Scientist: The target is an Hpt domain-containing protein from Oxalobacteraceae: MNTMIYTHCKPALLLDTVGGDREVFLELAEIFVRESTECLAHLTSAAQAGNIVQMGYQSHSLKGTVGPLGANTLTAMLFAIEEECSRKECVCDKQRLARILTELQQVNREMQHYIAHL

The starting nanobody is: QVQLVESGGALVQPGGSLRLSCAASGFPLVLYPARWYRQAPGKEREWVAGMEPITGDTSYEDSVKGRFTISRDDARNTVYLQMNSLKPEDTAVYYCNVDADGSYWGQGTQVTVSS

This is the structural model for those sequences.
Amino acid sequence: MNTMIYTHCKPALLLDTVGGDREVFLELAEIFVRESTECLAHLTSAAQAGNIVQMGYQSHSLKGTVGPLGANTLTAMLFAIEEECSRKECVCDKQRLARILTELQQVNREMQHYIAHL
Amino acid sequence: QVQLVESGGALVQPGGSLRLSCAASGFPLVLYPARWYRQAPGKEREWVAGMEPITGDTSYEDSVKGRFTISRDDARNTVYLQMNSLKPEDTAVYYCNVDADGSYWGQGTQVTVSS
């Protein structure tokens, strides 16, 4: 049984949201993967520039992108950055960003596994 | 649409220097491991240098350590290989590689070190 394969996201949540429509699900999943990658690249650039306003915006945007996938761990990481930025206390070093990248990669891996077994 | 294009290969004398470039398109290079490989005539392709995503931590094959430097320009979406103190045994086709959802390679650039 593959009951532990979906620990980083809940792909069934997205499928339920679109009423079981597999074609719409696949289109949305592809968009979410592409947009999440771009958002993380922008968050990384903002952090390197010390741009707290952009860090908050990009962490909020990425949170909204992965939330429909049920990516709760990743959402919590991004919420923490967003909260810190709103208080002008944000310290998002490269190691923290690398951990976010690792979590996003696990979400994407689980999404691809779900797609392959539809 | 992932595309990697190497450039900068040339004929150079022993002890000389070259800088190779690998321009990436279709993805943000900063989020993926970037690597340089080389293949000498009649030999297997061998790893030369690598750079970890985001952190930019570098690693090198022992025979090039101290002579070659990998670097990344995130604004230009380009990875470089600075090669100093070149030796005839460095003669090879040099390839840029990125491991994302698949293994992507450039077409290679020829480096020849000869008197």

Colleague: All the structures, and every verdict on whether a change strengthens, weakens or maintains binding, are computed rather than measured.

Scientist: Numbering sequentially along each chain, the first round changes binder Asp101 to Phe, in CDR3. What happens?

Colleague: It is predicted to diminish binding. The aspartate has no lasting contact with the target, and with phenylalanine the model cannot place the binder reliably, so contacts offer no explanation. The starting design remains the baseline.

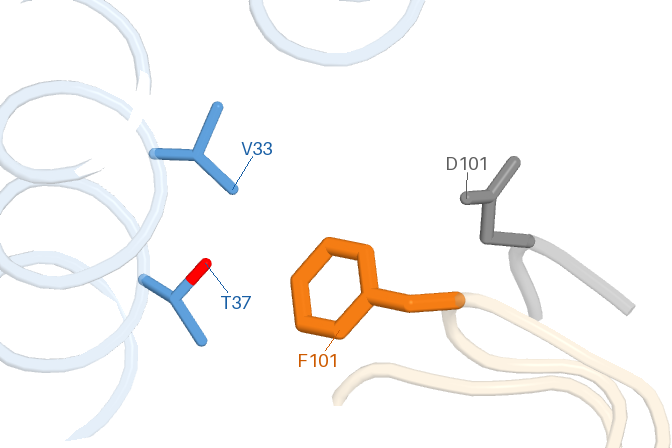
Binder Asp101 to Phe, with the old side chain gray, the new one orange, and target Val33 and Thr37 blue. Only one of the repeated predictions is pictured each time, with dashes for its possible hydrogen bonds; the description keeps to bonds found in a majority of the models.

Scientist: What about binder Pro28 to His, in CDR1?

Colleague: The modelled interface improves, and His28 joins the baseline. Proline rests against target Thr37 and Ala41. Histidine keeps the Ala41 contact and forms a hydrogen bond to target Glu38. Proline's side chain cannot do that, which may explain the gain.

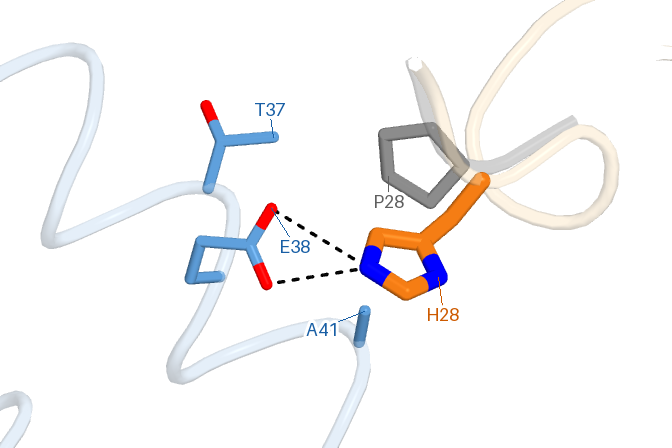
Binder Pro28 to His, with target Thr37, Glu38 and Ala41.

Scientist: And binder Thr55 to Leu, in CDR2, together with Asp101 to Phe?

Colleague: That pair underperforms badly in silico. In the baseline, Thr55 only grazes target Lys94, Gln95 and Ala98, and Asp101 has no regular partner. The variant's placement is uncertain, and the blame cannot be divided between the changes.

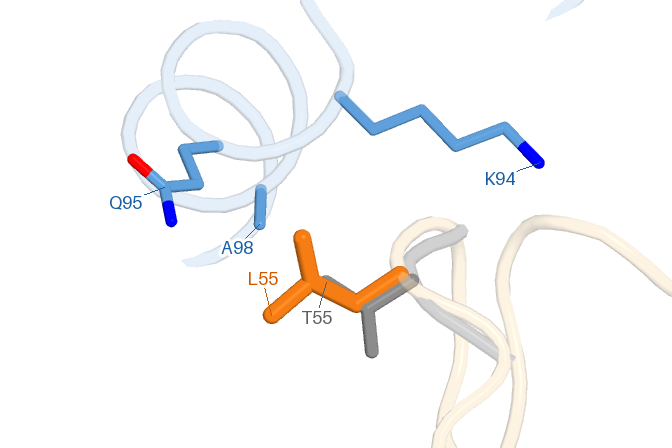
Binder Thr55 to Leu, with target Lys94, Gln95 and Ala98.

Scientist: How does binder Ile54 to Gln, also in CDR2, fare?

Colleague: It is much less likely to bind, by the model. Isoleucine nestles against target Lys94, Leu97 and Leu101, whereas the glutamine variant finds no convincing fit. A polar amide probably suits that largely hydrophobic patch poorly.

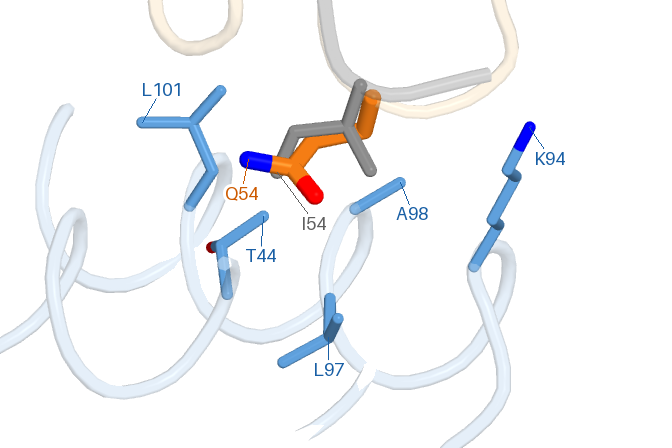
Binder Ile54 to Gln, laid onto the earlier design's pose, with target Thr44, Lys94, Leu97, Ala98 and Leu101.

Scientist: What comes of binder Pro33 to Asp, in CDR1, with Asp101 to Phe?

Colleague: Together they are predicted to boost binding greatly, and both enter the baseline. Where Asp101 had no stable contact, Phe101 lies against target Thr37, Leu101, Leu104, Gln105 and Asn108. Covering those leucines with an aromatic ring plausibly outweighs the loss of a hydrogen bond between binder Asp74 and target Gln48.

Binder position 33 makes no consistent contact as either proline or aspartate. Since the earlier Phe101 variants fare poorly, Asp33 may help indirectly, perhaps through loop shape, but neither change can take the credit alone.

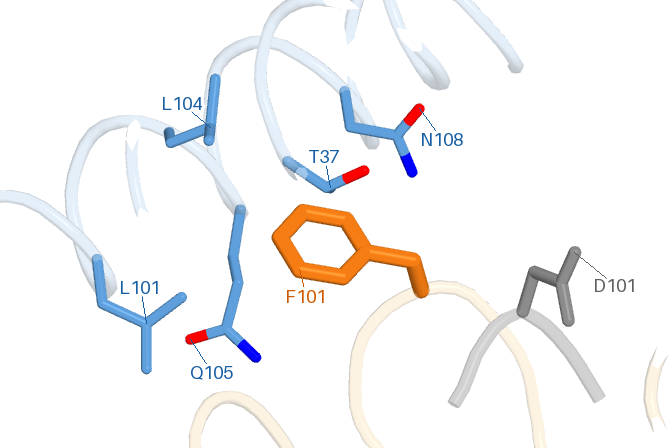
Binder Asp101 to Phe, with target Thr37, Leu101, Leu104, Gln105 and Asn108.

Scientist: What does binder Thr55 to Gln do?

Colleague: The modelled interface deteriorates sharply. Threonine now sits against target Lys94, and glutamine reaches Ala98 as well. However, binder Phe101 loses its contacts with target Thr37, Leu101 and Leu104. The longer side chain may shift the binder, gaining a local contact at the expense of hydrophobic packing elsewhere.

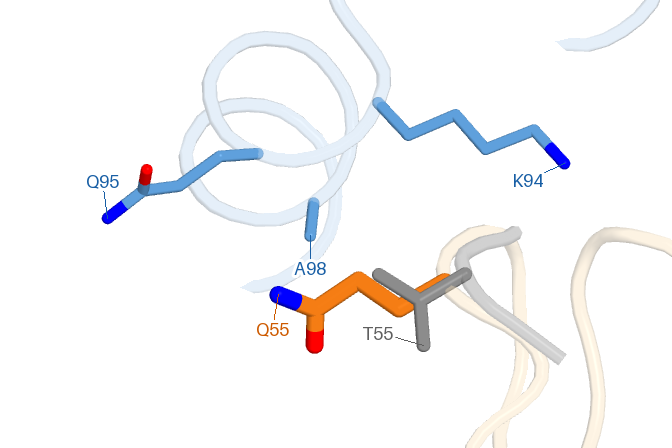
Binder Thr55 to Gln, with target Lys94, Gln95 and Ala98.

Scientist: Suppose the binder takes Leu31 to Ile, in CDR1, and Phe101 to Leu?

Colleague: That is computed to be highly unfavorable. Binder Leu31 fits against target Thr37, Leu40, Ala41 and Leu101, next to the patch under Phe101. With both replaced, no dependable binding mode emerges. The new side chains are still hydrophobic, which suggests that shape or size matters at one or both positions.

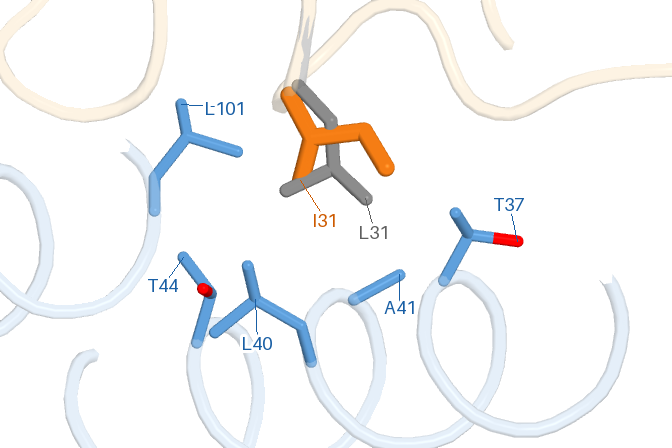
Binder Leu31 to Ile, with target Thr37, Leu40, Ala41, Thr44 and Leu101.

Scientist: And binder Ile54 to Val with Phe101 to Leu?

Colleague: This variant also underperforms by a wide margin in silico, and its position on the target is unresolved. Both side chains shrink, so they may cover less of the target leucines that Ile54 and Phe101 reach. The round does not show what either change would do alone.

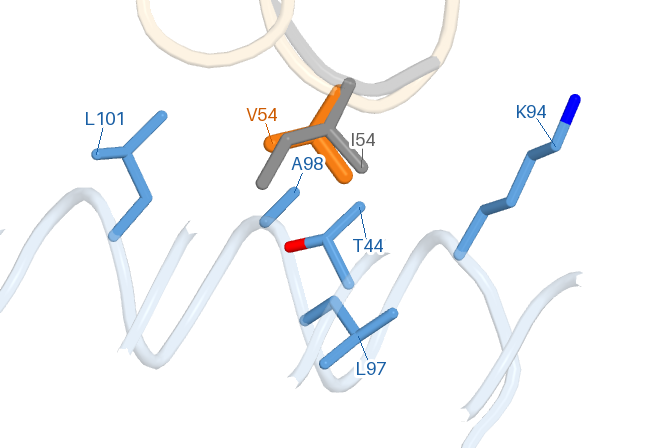
Binder Ile54 to Val, with target Thr44, Lys94, Leu97, Ala98 and Leu101.

Scientist: How about the neighboring binder changes Ile54 to Gln and Thr55 to His?

Colleague: They are predicted to diminish binding severely. The original pair covers target Lys94, Leu97 and Leu101, while the variant cannot be placed with confidence. Gln54 already fares badly alone on an earlier baseline, making it a likely contributor, but the part played by His55 is unknown.

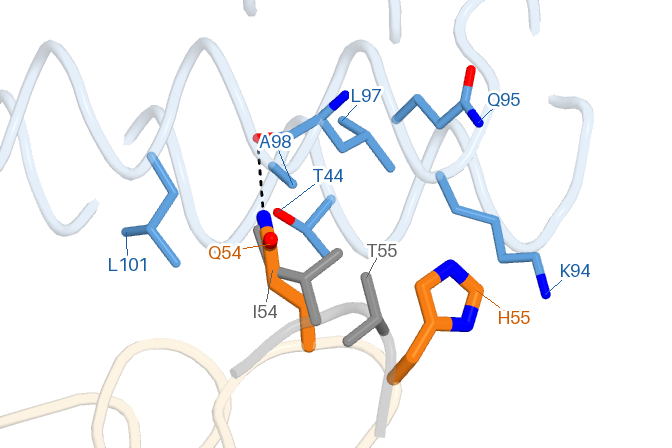
Binder Ile54 to Gln and Thr55 to His, with target Thr44, Lys94, Gln95, Leu97, Ala98 and Leu101.

Scientist: What happens with binder Phe101 to Gln by itself?

Colleague: Binding becomes far less likely, by the model. The ring's broad contact, including target Leu101 and Leu104, gives way to a faint brush with target Val33. Binder Asp74 regains its hydrogen bond to target Gln48, apparently without making up the loss. This single change shows how heavily the baseline's predicted binding depends on Phe101.

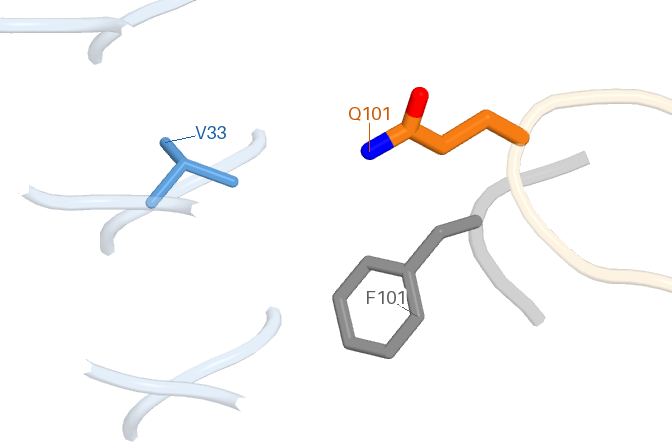
Binder Phe101 to Gln, with the old binder laid onto the new pose and target Val33 drawn.

Scientist: And binder His28 to Ala?

Colleague: It is computed to be strongly unfavorable. Histidine hydrogen-bonds to target Glu38 and presses against both Glu38 and Ala41, while alanine only just reaches Ala41. Neither alanine nor proline offers a side-chain hydrogen bond, and both trail histidine, which supports the idea that the link to Glu38 matters.

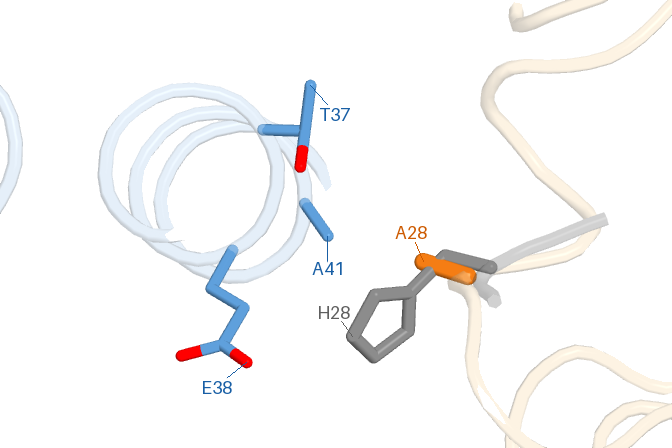
Binder His28 to Ala, with target Thr37, Glu38 and Ala41.

Scientist: What is the result of binder Thr55 to Glu with Phe101 to Trp?

Colleague: The modelled interface deteriorates greatly. Glutamate keeps threonine's contact with target Lys94 and adds Ala98, as glutamine does. Tryptophan meets target Val33 and Thr37 but misses Leu101, Leu104, Gln105 and Asn108. The larger ring may not fit where phenylalanine does, though the longer residue at binder position 55 could also displace it.

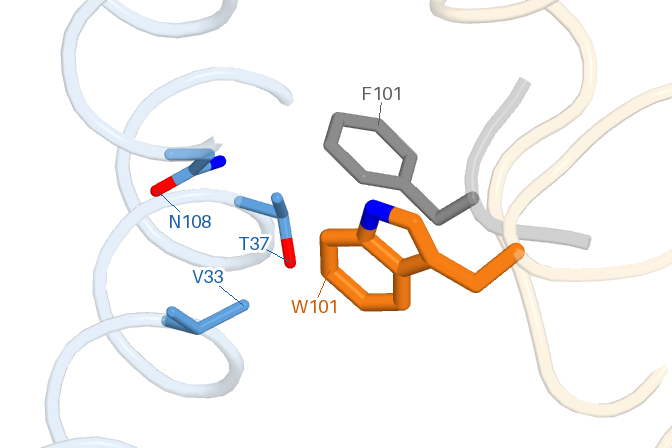
Binder Phe101 to Trp, with the old binder laid onto the new pose and target Val33, Thr37 and Asn108 drawn.

Scientist: How does the binder do with Leu31 to Ile and Phe101 to Arg?

Colleague: It underperforms heavily in silico. Leu31 and Phe101 both lean on target Thr37 and Leu101, and without them the model settles on no trustworthy arrangement. Burying a charged arginine against leucines would probably be costly, but its effect cannot be separated from that of Ile31.

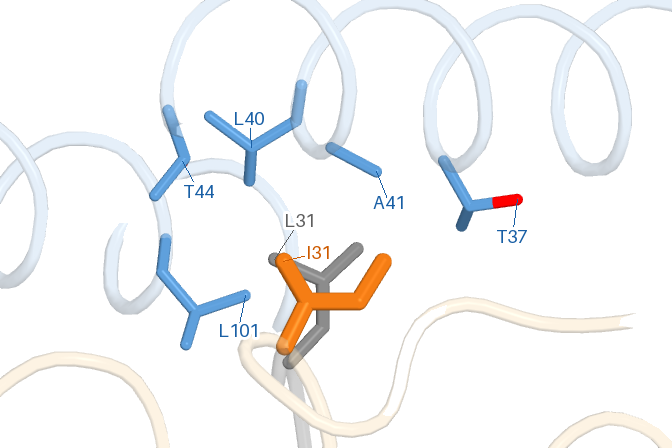
Binder Leu31 to Ile, with target Thr37, Leu40, Ala41, Thr44 and Leu101.

Scientist: What about binder Ala100 to Gly, in CDR3?

Colleague: That is computed to be favorable, and Gly100 becomes part of the baseline. Alanine and glycine both merely skim target Gln105, so the contacts do not explain it. Glycine's greater backbone freedom might help the neighboring Phe101 settle.

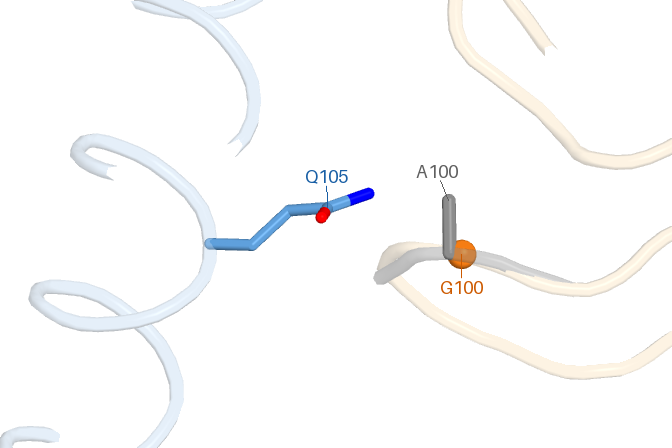
Binder Ala100 to Gly, with target Gln105.

Scientist: And binder Gly100 to Tyr with Phe101 to Ser?

Colleague: The pair is predicted to diminish binding steeply. Neither new residue keeps in contact with the target, so glycine's light touch and all of the phenylalanine's packing disappear. Binder Leu31 also loses target Leu101. An aromatic ring one position earlier does not appear to stand in for Phe101.

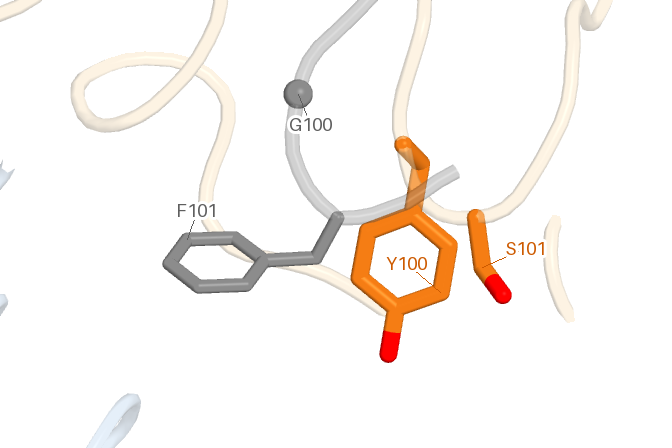
Binder Gly100 to Tyr and Phe101 to Ser, with the old binder laid onto the new pose.

Scientist: What does binder Ile54 to Tyr give?

Colleague: A design much less likely to bind, by the model. Tyrosine retains target Leu97 and Leu101, adds Thr44 and Ala98, and hydrogen-bonds to Thr44. But it gives up target Lys94, and binder Leu31 loses target Ala41. The bulky ring may disturb the surrounding fit by more than its new contacts repay.

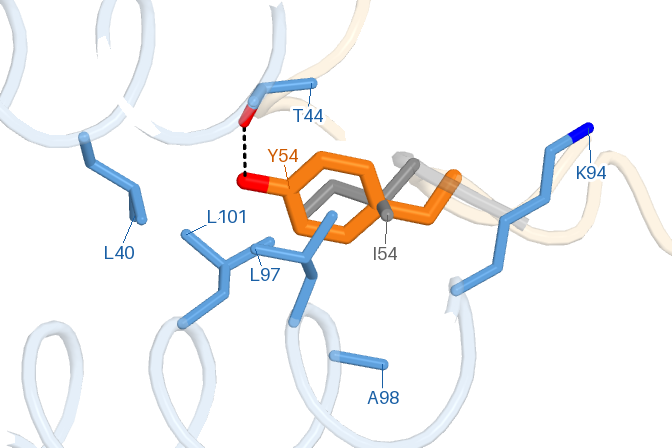
Binder Ile54 to Tyr, with target Leu40, Thr44, Lys94, Leu97, Ala98 and Leu101.

Scientist: Which design comes out best overall?

Colleague: The one carrying Pro28 to His, Pro33 to Asp, Ala100 to Gly and Asp101 to Phe. It far outperforms the starting nanobody in silico, and its interface is predicted with confidence.

Its sequence is: QVQLVESGGALVQPGGSLRLSCAASGFHLVLYDARWYRQAPGKEREWVAGMEPITGDTSYEDSVKGRFTISRDDARNTVYLQMNSLKPEDTAVYYCNVDGFGSYWGQGTQVTVSS

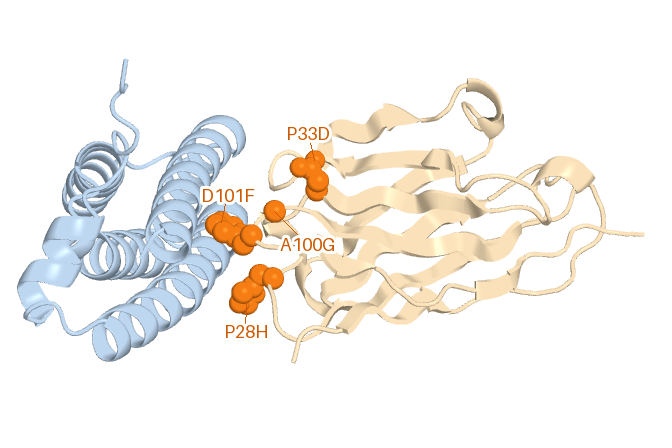
The whole final complex, with the target pale blue, the binder pale orange, and side chains that differ from the start as orange spheres.

Scientist: So what does this target want from a binder?

Colleague: The predictions favor closely fitted hydrophobic side chains on the helical surface around target Leu101, which binder Leu31, Pro53, Ile54 and Phe101 all touch. Leucine at 31 extends to target Thr37, Leu40 and Ala41. Isoleucine at 54 covers target Lys94 and Leu97, and phenylalanine at 101 spans target Thr37, Leu104, Gln105 and Asn108. Beside this patch, they favor histidine at binder position 28, hydrogen-bonded to target Glu38. They also favor glycine at binder position 100 and keeping Asp33 alongside Phe101, although Gly100 and Asp33 make little or no contact.

In the binder, the model argues against polar or bulky replacements for Ile54, glutamine at 101, alanine at 28 and longer side chains in place of Thr55. An added contact is not expected to help if it costs the packing of Leu31 or Phe101.